# Designing a minibinder for ThiS

The binder covers a largely hydrophobic surface of the bacterial thiamine biosynthesis protein ThiS, formed by two strands and their neighbouring loops. The starting design is a helical minibinder of 76 residues.

Target sequence: MELMTIVANGQPWHVPRESTIADFLGQLALTPGRVVAMLDGVIVPRERFAETRLREGCRLELVTMVGGG

Starting binder sequence: MRWATRRERREFLRVLRQYPRLQREFERDREEVIRIYGFPPNPSADDRATAFELAYRKYRREVDRILRRQGLGRGR

Computed backbone of the complex, before any changes:
């Protein structure tokens, strides 16, 4: 299994090559319906998380909605 | 997934006011988040905060560079 490095929310992560945004959310145990995402400055709709592949060195910003605790 | 603090947001917006093109780009991206994620025409306060935070993260690095060049950054 080959790994690559991405920058997610300003932190480096080692993830399998060919990982999608959906794969990464699963790794973090985040519910996709509560997440908004931007990949390299491009806003990604939730329905495209499963088809949107991450690349070496990409910048991913994920914001989860938090209902006060 | 740490969100920007009130102080960080205030400092960020202060820098944007000095750079109108950057301010317009930030506002456009924030509005685009609202549009893409299907918020109703009157998004909730939580929806607006989410859109702000996502757009803020896109421009944070450039704003930090500006602050550093102006000598305003802390703990360089």
């Amino acid at each position: 299994m080959e790994l690559m490095t991405i920058v997610a929310n300003g932190q480096p992560w080692h993830v399998p090559r060919e990982s999608t945004i959906a794969d990464f959310l699963g790794q973090l145990a985040l519910t996709p319906g509560r997440v908004v995402a931007m990949l390299d400055g491009v806003i990604v709709p939730r329905e495209r998380f499963a088809e949107t592949r991450l690349r070496e060195g990409c910048r991913l910003e994920l914001v989860t909605m938090v209902g006060g605790g | 997934m740490r969100w920007a603090t009130r102080r960080e947001r205030r400092e960020f917006l202060r820098v944007l006011r000095q750079y109108p093109r950057l301010q317009r780009e930030f506002e456009r991206d924030r509005e685009e988040v609202i549009r893409i994620y299907g918020f109703p025409p009157n998004p909730s306060a939580d929806d607006r905060a989410t859109a702000f935070e996502l757009a803020y993260r896109k421009y944070r690095r450039e704003v930090d560079r500006i602050l550093r060049r102006q000598g305003l950054g802390r703990g360089r």

Nothing here is measured: all structures and outcomes are computed predictions. Each round mutates the binder and compares it with the parent sequence, the best design so far, which stays in place unless a variant ranks higher.

## Round 1

What follows from mutating tyrosine 37 to glutamine and glutamate 53 to aspartate? Binder Tyr37, in helix 2, lies against target Val36, Ile43, Pro45 and Arg46 and hydrogen-bonds to the backbone of Ala37 and Val44. Binder Glu53, in helix 3, touches target Val63.

Prediction: The variant ranks far lower, with no reliable placement on ThiS. Glutamine probably cannot replace the ring's packing, though the shorter aspartate may contribute.

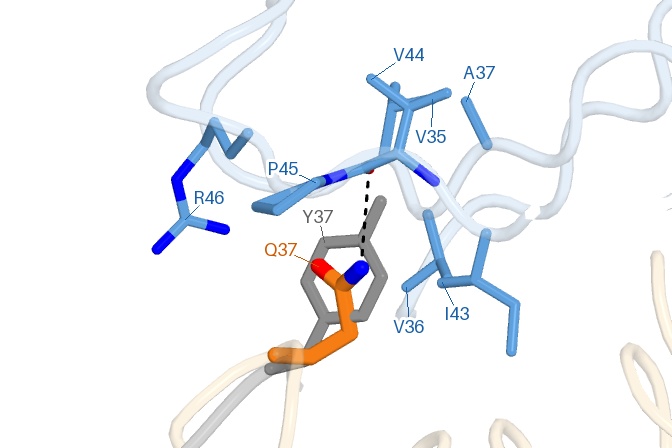
Tyrosine 37 (gray) to glutamine (orange), with target Val36, Ile43, Pro45 and Arg46 in blue. These views use one predicted model apiece and draw its polar contacts as dashes; the description keeps to bonds found in a majority of the models.

## Round 2

How do tryptophan 3 to tyrosine, arginine 28 to alanine, isoleucine 36 to valine and arginine 57 to glycine fare? Binder Trp3 touches target Val63, binder Ile36 meets target Ile43 and Pro45, and binder Arg28 has no lasting contact. Binder Arg57, in helix 3, rests on target Glu61 and Val63 and hydrogen-bonds to Asn9 and the Leu62 backbone.

Prediction: The predicted effect is negative. Tyr3 adds a hydrogen bond to the target's Thr64 backbone and the valine keeps both contacts, but Gly57 only grazes target Glu61. Losing the arginine's network is the likeliest cost.

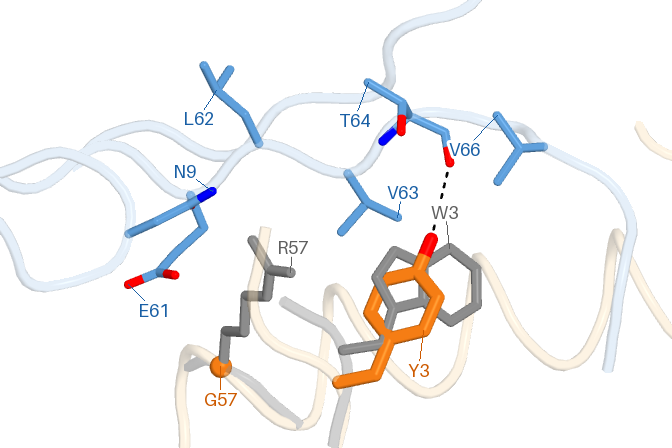
Tryptophan 3 to tyrosine and arginine 57 to glycine, with target Asn9, Glu61, Val63 and Thr64.

## Round 3

What about methionine 1 to glutamine, tyrosine 37 to phenylalanine, arginine 57 to tyrosine and lysine 58 to leucine? Binder Met1 touches target Asn9 and Leu62, and binder Lys58 meets target Met38 and Gly41. The binder's Tyr37, Arg57 and Lys58 all hydrogen-bond to the target backbone.

Prediction: The set is predicted to be severely damaging, and no dependable complex emerges. Removing several backbone bonds at once is a plausible cause.

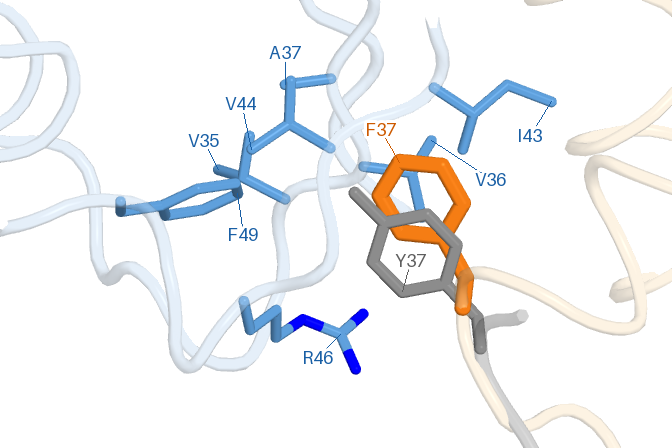
Tyrosine 37 to phenylalanine, overlaid on the parent's pose, with target Val36, Ala37 and Val44.

## Round 4

What happens with tryptophan 3 to phenylalanine and alanine 4 to serine? Both sit in the binder's opening loop, where Trp3 touches target Val63 and Ala4 has no regular partner.

Prediction: This design is predicted to bind worse. Phe3 keeps target Val63 and adds Val66, while Ser4 stays unengaged, so the contacts do not explain the drop.

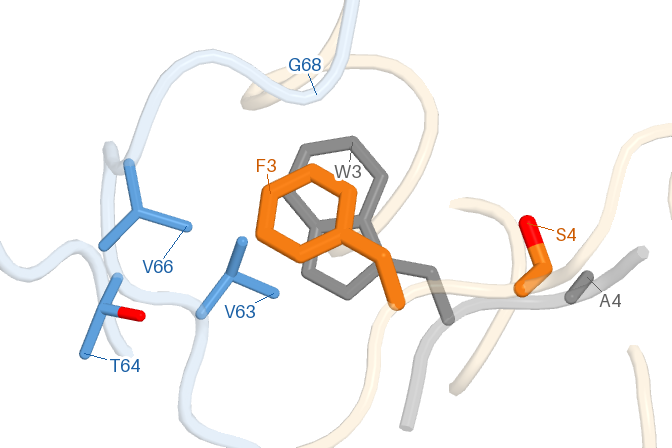
Tryptophan 3 to phenylalanine and alanine 4 to serine, with target Val63 and Val66.

## Round 5

Binder Tyr37 and Arg57 hydrogen-bond to separate stretches of target backbone. What comes of tyrosine 37 to glutamate with arginine 57 to alanine?

Prediction: The pair is predicted to impair binding greatly, leaving the binder's position uncertain. Glutamate presumably suits the hydrophobic patch poorly, and alanine cannot supply arginine's hydrogen bonds.

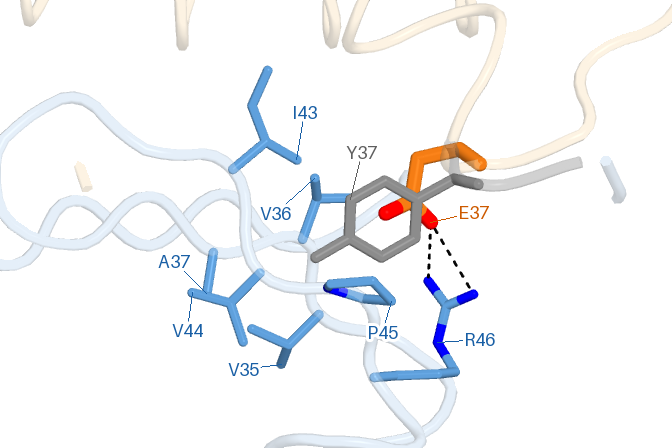
Tyrosine 37 to glutamate, with target Val36, Ile43 and Pro45.

## Round 6

How do glutamine 23 to glutamate, isoleucine 36 to valine, asparagine 42 to proline and aspartate 47 to glutamine perform? Binder Ile36 touches target Ile43 and Pro45, binder Asp47 brushes target Met65, and the other two lack stable contacts.

Prediction: The variant ranks higher, and all four mutations enter the parent sequence. Contacts at these positions are unchanged and offer no explanation. Proline may stiffen the binder's loop before helix 3, but its effect is not isolated.

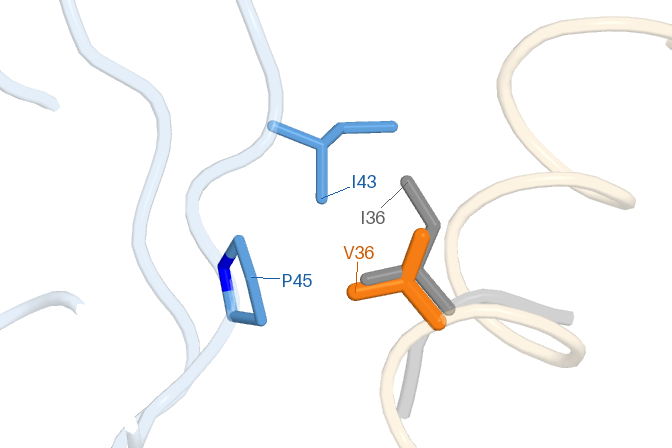
Isoleucine 36 to valine, with target Ile43 and Pro45.

## Round 7

What results from tyrosine 37 to phenylalanine and arginine 57 to tyrosine? Both binder residues still bond to the target backbone, and Arg57 now also forms a salt bridge with target Glu61.

Prediction: The predicted effect is strongly negative, with no trustworthy binding arrangement. Phenylalanine lacks the bonding hydroxyl and tyrosine lacks arginine's charge, which probably weakens both sites together.

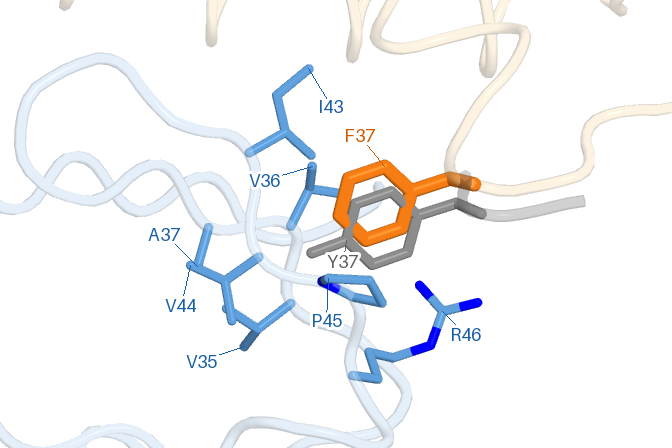
Tyrosine 37 to phenylalanine, with target Ala37, Val44 and Pro45.

## Round 8

Binder Met1 touches target Asn9, and binder Asp46 skims target Gly67 and Gly68. What do methionine 1 to glutamate and aspartate 46 to lysine do?

Prediction: They are predicted to be tolerated, but are not kept. Glu1 hydrogen-bonds to target Asn9, and Lys46 reaches target Val66 and Gly69. Contacts involving chain ends may be too mobile to add much.

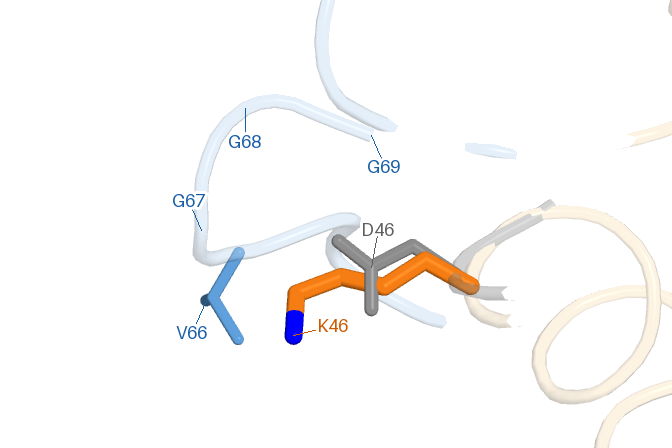
Aspartate 46 to lysine, with target Val66 through Gly69.

## Round 9

What is the effect of tryptophan 3 to tyrosine, glutamate 11 to aspartate, arginine 57 to glycine and arginine 74 to proline? Binder Trp3 meets target Val63, and binder Arg57 links target Asn9, Glu61, Leu62 and Val63. The others make no consistent contact.

Prediction: The combination ranks lower. Tyr3 gains target Val66 and a bond to the Thr64 backbone, but Gly57 hardly reaches target Glu61. As in round 2, the missing arginine is the main suspect.

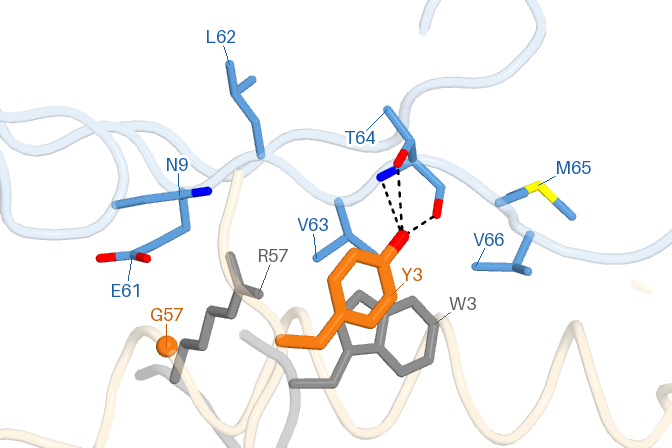
Tryptophan 3 to tyrosine and arginine 57 to glycine, with target Asn9, Glu61, Thr64 and Val66.

## Round 10

What about aspartate 29 to valine, glutamate 32 to tyrosine, phenylalanine 39 to leucine and glutamine 47 to tyrosine? Binder Glu32 and, faintly, Asp29 touch target Ile43. Binder Phe39 and, faintly, Gln47 touch target Met65.

Prediction: The variant is predicted to bind far worse. Val29 and Tyr32 settle against target Ile43, and Tyr47 meets target Met65 as Leu39 loses it. Binder Leu54 trades target Ala37 and Glu61 for Ile43, which binder Val36 releases. The new packing may displace the helices.

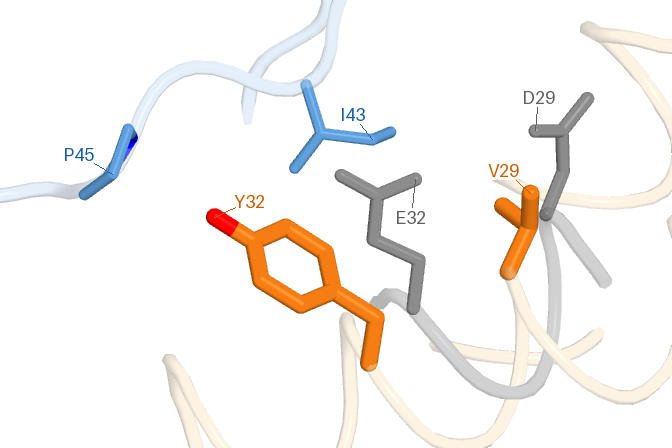
Glutamate 32 to tyrosine and aspartate 29 to valine, with target Ile43 and Pro45.

## Round 11

In the binder's loops, Trp3 rests on target Val63 and Pro41 has no persistent contact. How do tryptophan 3 to tyrosine and proline 41 to valine fare?

Prediction: The pair is predicted to improve binding and joins the parent sequence. Tyr3 retains target Val63 and hydrogen-bonds to the Thr64 backbone, while Val41 stays off the interface. The gain could come from the tyrosine, from a change in the loop around Val41, or both.

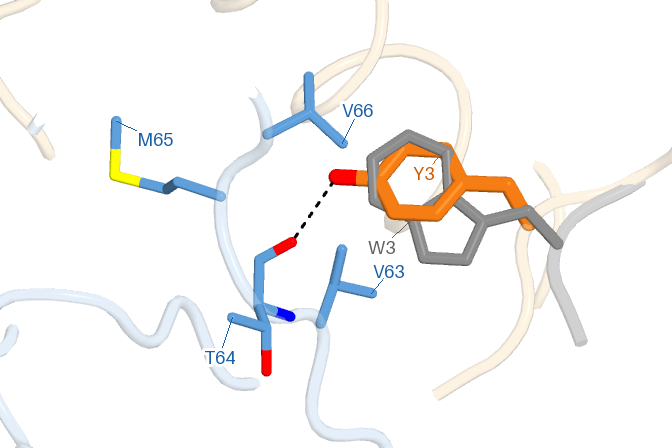
Tryptophan 3 to tyrosine, with target Val63 and Thr64.

## Round 12

What follows from tyrosine 3 to phenylalanine, glutamate 23 to glutamine, isoleucine 34 to lysine and alanine 55 to valine? Of these binder residues, only Tyr3 steadily engages the target, at Val63 and Thr64.

Prediction: The design ranks about level and is not adopted. Phe3 keeps target Val63 without the Thr64 bond, and Val55 brushes target Met38. That bond therefore seems dispensable, unless the other mutations compensate.

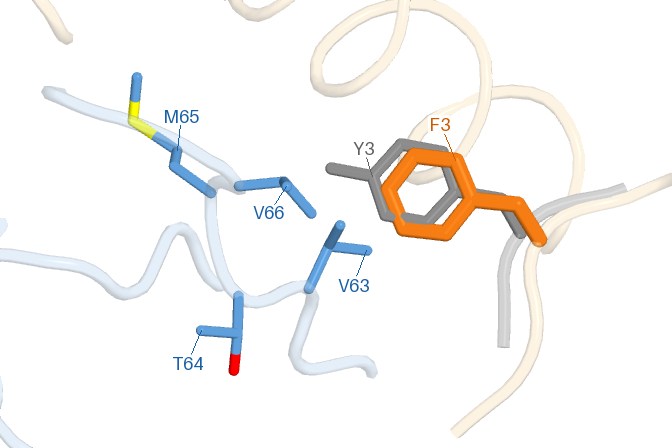
Tyrosine 3 to phenylalanine, with target Val63 and Thr64.

## Round 13

What if alanine 55 to valine accompanies arginine 57 to glycine? Binder Ala55 has no regular partner, whereas Arg57 bonds to target Asn9, Glu61 and Leu62.

Prediction: This is predicted to be damaging. Val55 grazes target Met38, and Gly57 keeps only a faint contact with target Glu61. Since Val55 also appears in the neutral round 12, the arginine's loss is the probable cause.

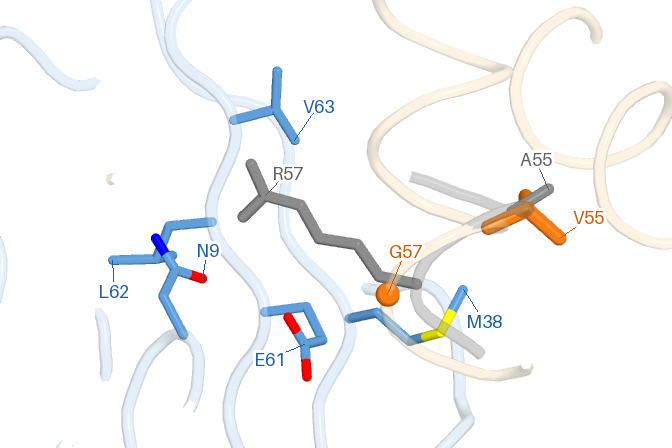
Arginine 57 to glycine and alanine 55 to valine, with target Asn9, Met38 and Glu61.

## Round 14

Binder Tyr37 bonds to target Ala37 and Val44, and binder Arg57 to target Asn9, Glu61 and Leu62. How do tyrosine 37 to phenylalanine and arginine 57 to lysine compare?

Prediction: The variant ranks lower. Both new side chains preserve the packing, but the hydrogen bonds and salt bridge vanish. This suggests that the polar interactions matter, without showing which site matters more.

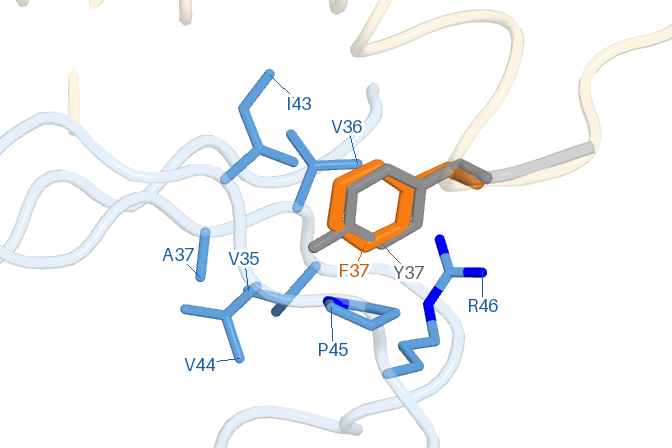
Tyrosine 37 to phenylalanine, with target Ala37, Ile43 and Val44.

## Round 15

What comes of glutamate 32 to aspartate and tyrosine 37 to arginine? Both binder residues touch target Ile43, and the tyrosine also covers target Val36, Pro45 and Arg46.

Prediction: The pair is predicted to be highly damaging, and the binder finds no well-defined position. A flexible, charged arginine probably fits poorly among hydrophobic residues and beside target Arg46.

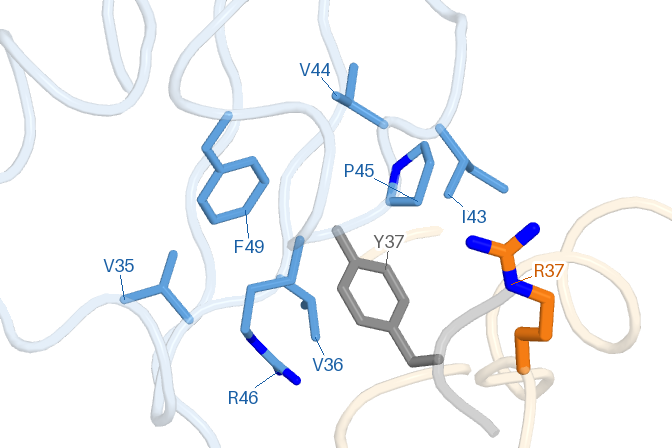
Tyrosine 37 to arginine, overlaid on the parent's pose, with target Ile43, Pro45 and Arg46.

## Round 16

Binder Asp29 skims target Ile43, within the patch that binder Tyr37 covers. What happens with aspartate 29 to glycine and tyrosine 37 to arginine?

Prediction: The design ranks far lower, again without a reliable complex. Arg37 is the mutation shared with round 15 and the likely cause, though glycine could also loosen helix 2.

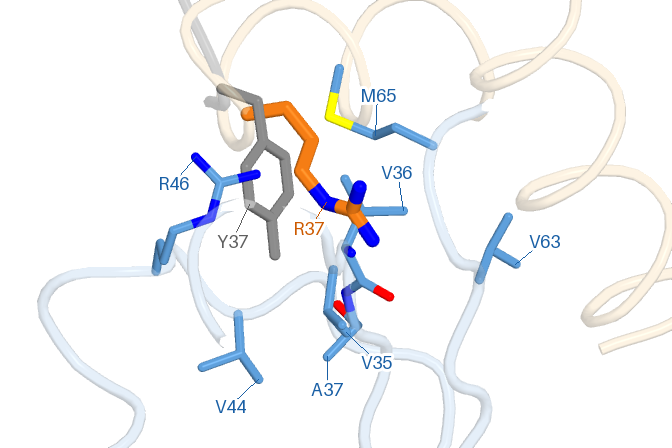
Tyrosine 37 to arginine, overlaid on the parent's pose, with target Val36, Val44 and Arg46.

## Round 17

What do methionine 1 to asparagine and leucine 54 to isoleucine do? Binder Met1 now touches target Leu62, and binder Leu54 spans both target strands at Val36, Ala37, Met38, Glu61 and Val63.

Prediction: The predicted effect is neutral, so the parent sequence stays. Asn1 hydrogen-bonds to target Thr64, and Ile54 swaps target Ala37 for Ile43. A similarly sized hydrophobic residue apparently fills the same role.

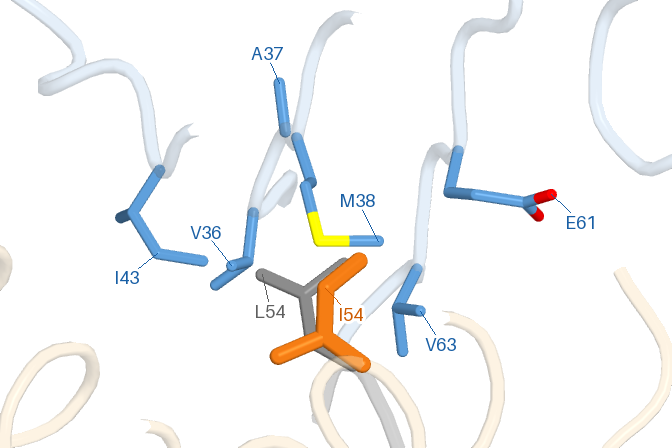
Leucine 54 to isoleucine, with target Val36, Met38, Ile43 and Val63.

## Round 18

Binder Asp29 lightly touches target Ile43, and binder Phe39 lies against target Met65. How do aspartate 29 to valine and phenylalanine 39 to methionine fare?

Prediction: The mutations are predicted to be tolerated and are not carried forward. Val29 remains marginal and Met39 loses target Met65, suggesting that this contact is not essential.

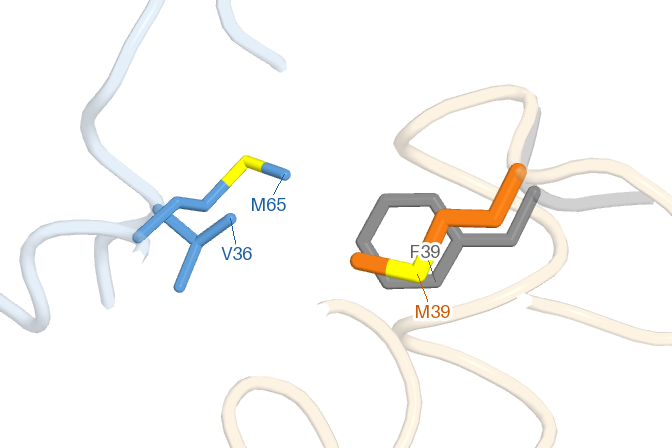
Phenylalanine 39 to methionine, with target Val36 and Met65.

## What the predictions favor

The best design comes from round 11 and ranks far higher than the start. It carries tryptophan 3 to tyrosine, glutamine 23 to glutamate, isoleucine 36 to valine, proline 41 to valine, asparagine 42 to proline and aspartate 47 to glutamine.

Final binder sequence: MRYATRRERREFLRVLRQYPRLEREFERDREEVIRVYGFPVPPSADQRATAFELAYRKYRREVDRILRRQGLGRGR

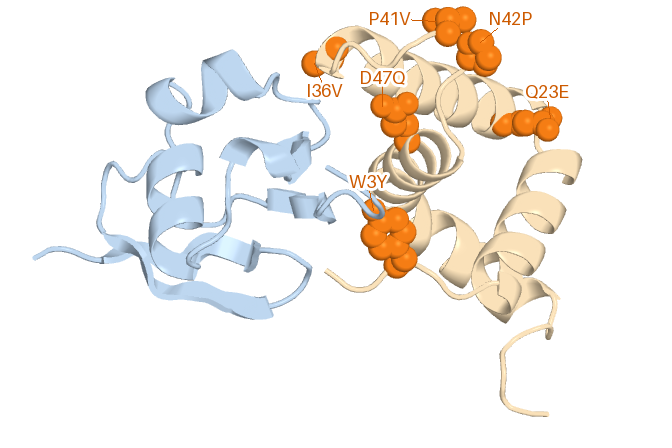
The final complex, with ThiS pale blue, the binder pale orange and side chains that differ from the start as orange spheres.

The predictions favor hydrophobic packing combined with hydrogen bonds to the ThiS backbone. Binder position 37 calls for tyrosine, whose ring covers the patch around target Ile43 and Pro45 while its hydroxyl bonds to Ala37 and Val44. Binder position 57 calls for arginine, which ties together target Asn9, Glu61 and Leu62. Neither is mutated alone, but every variant lacking either ranks lower.

Between them, binder position 54 accepts leucine or isoleucine across the target strands. Position 3 suits an aromatic ring on target Val63, with tyrosine in the best design, while binder positions 1, 39 and 46 allow some variety. The predictions argue against charge or loss of the ring at 37, a tiny side chain at 57, stripping the hydrogen bonds from both, and extensively repacking the rim around target Ile43 and Met65 in one step.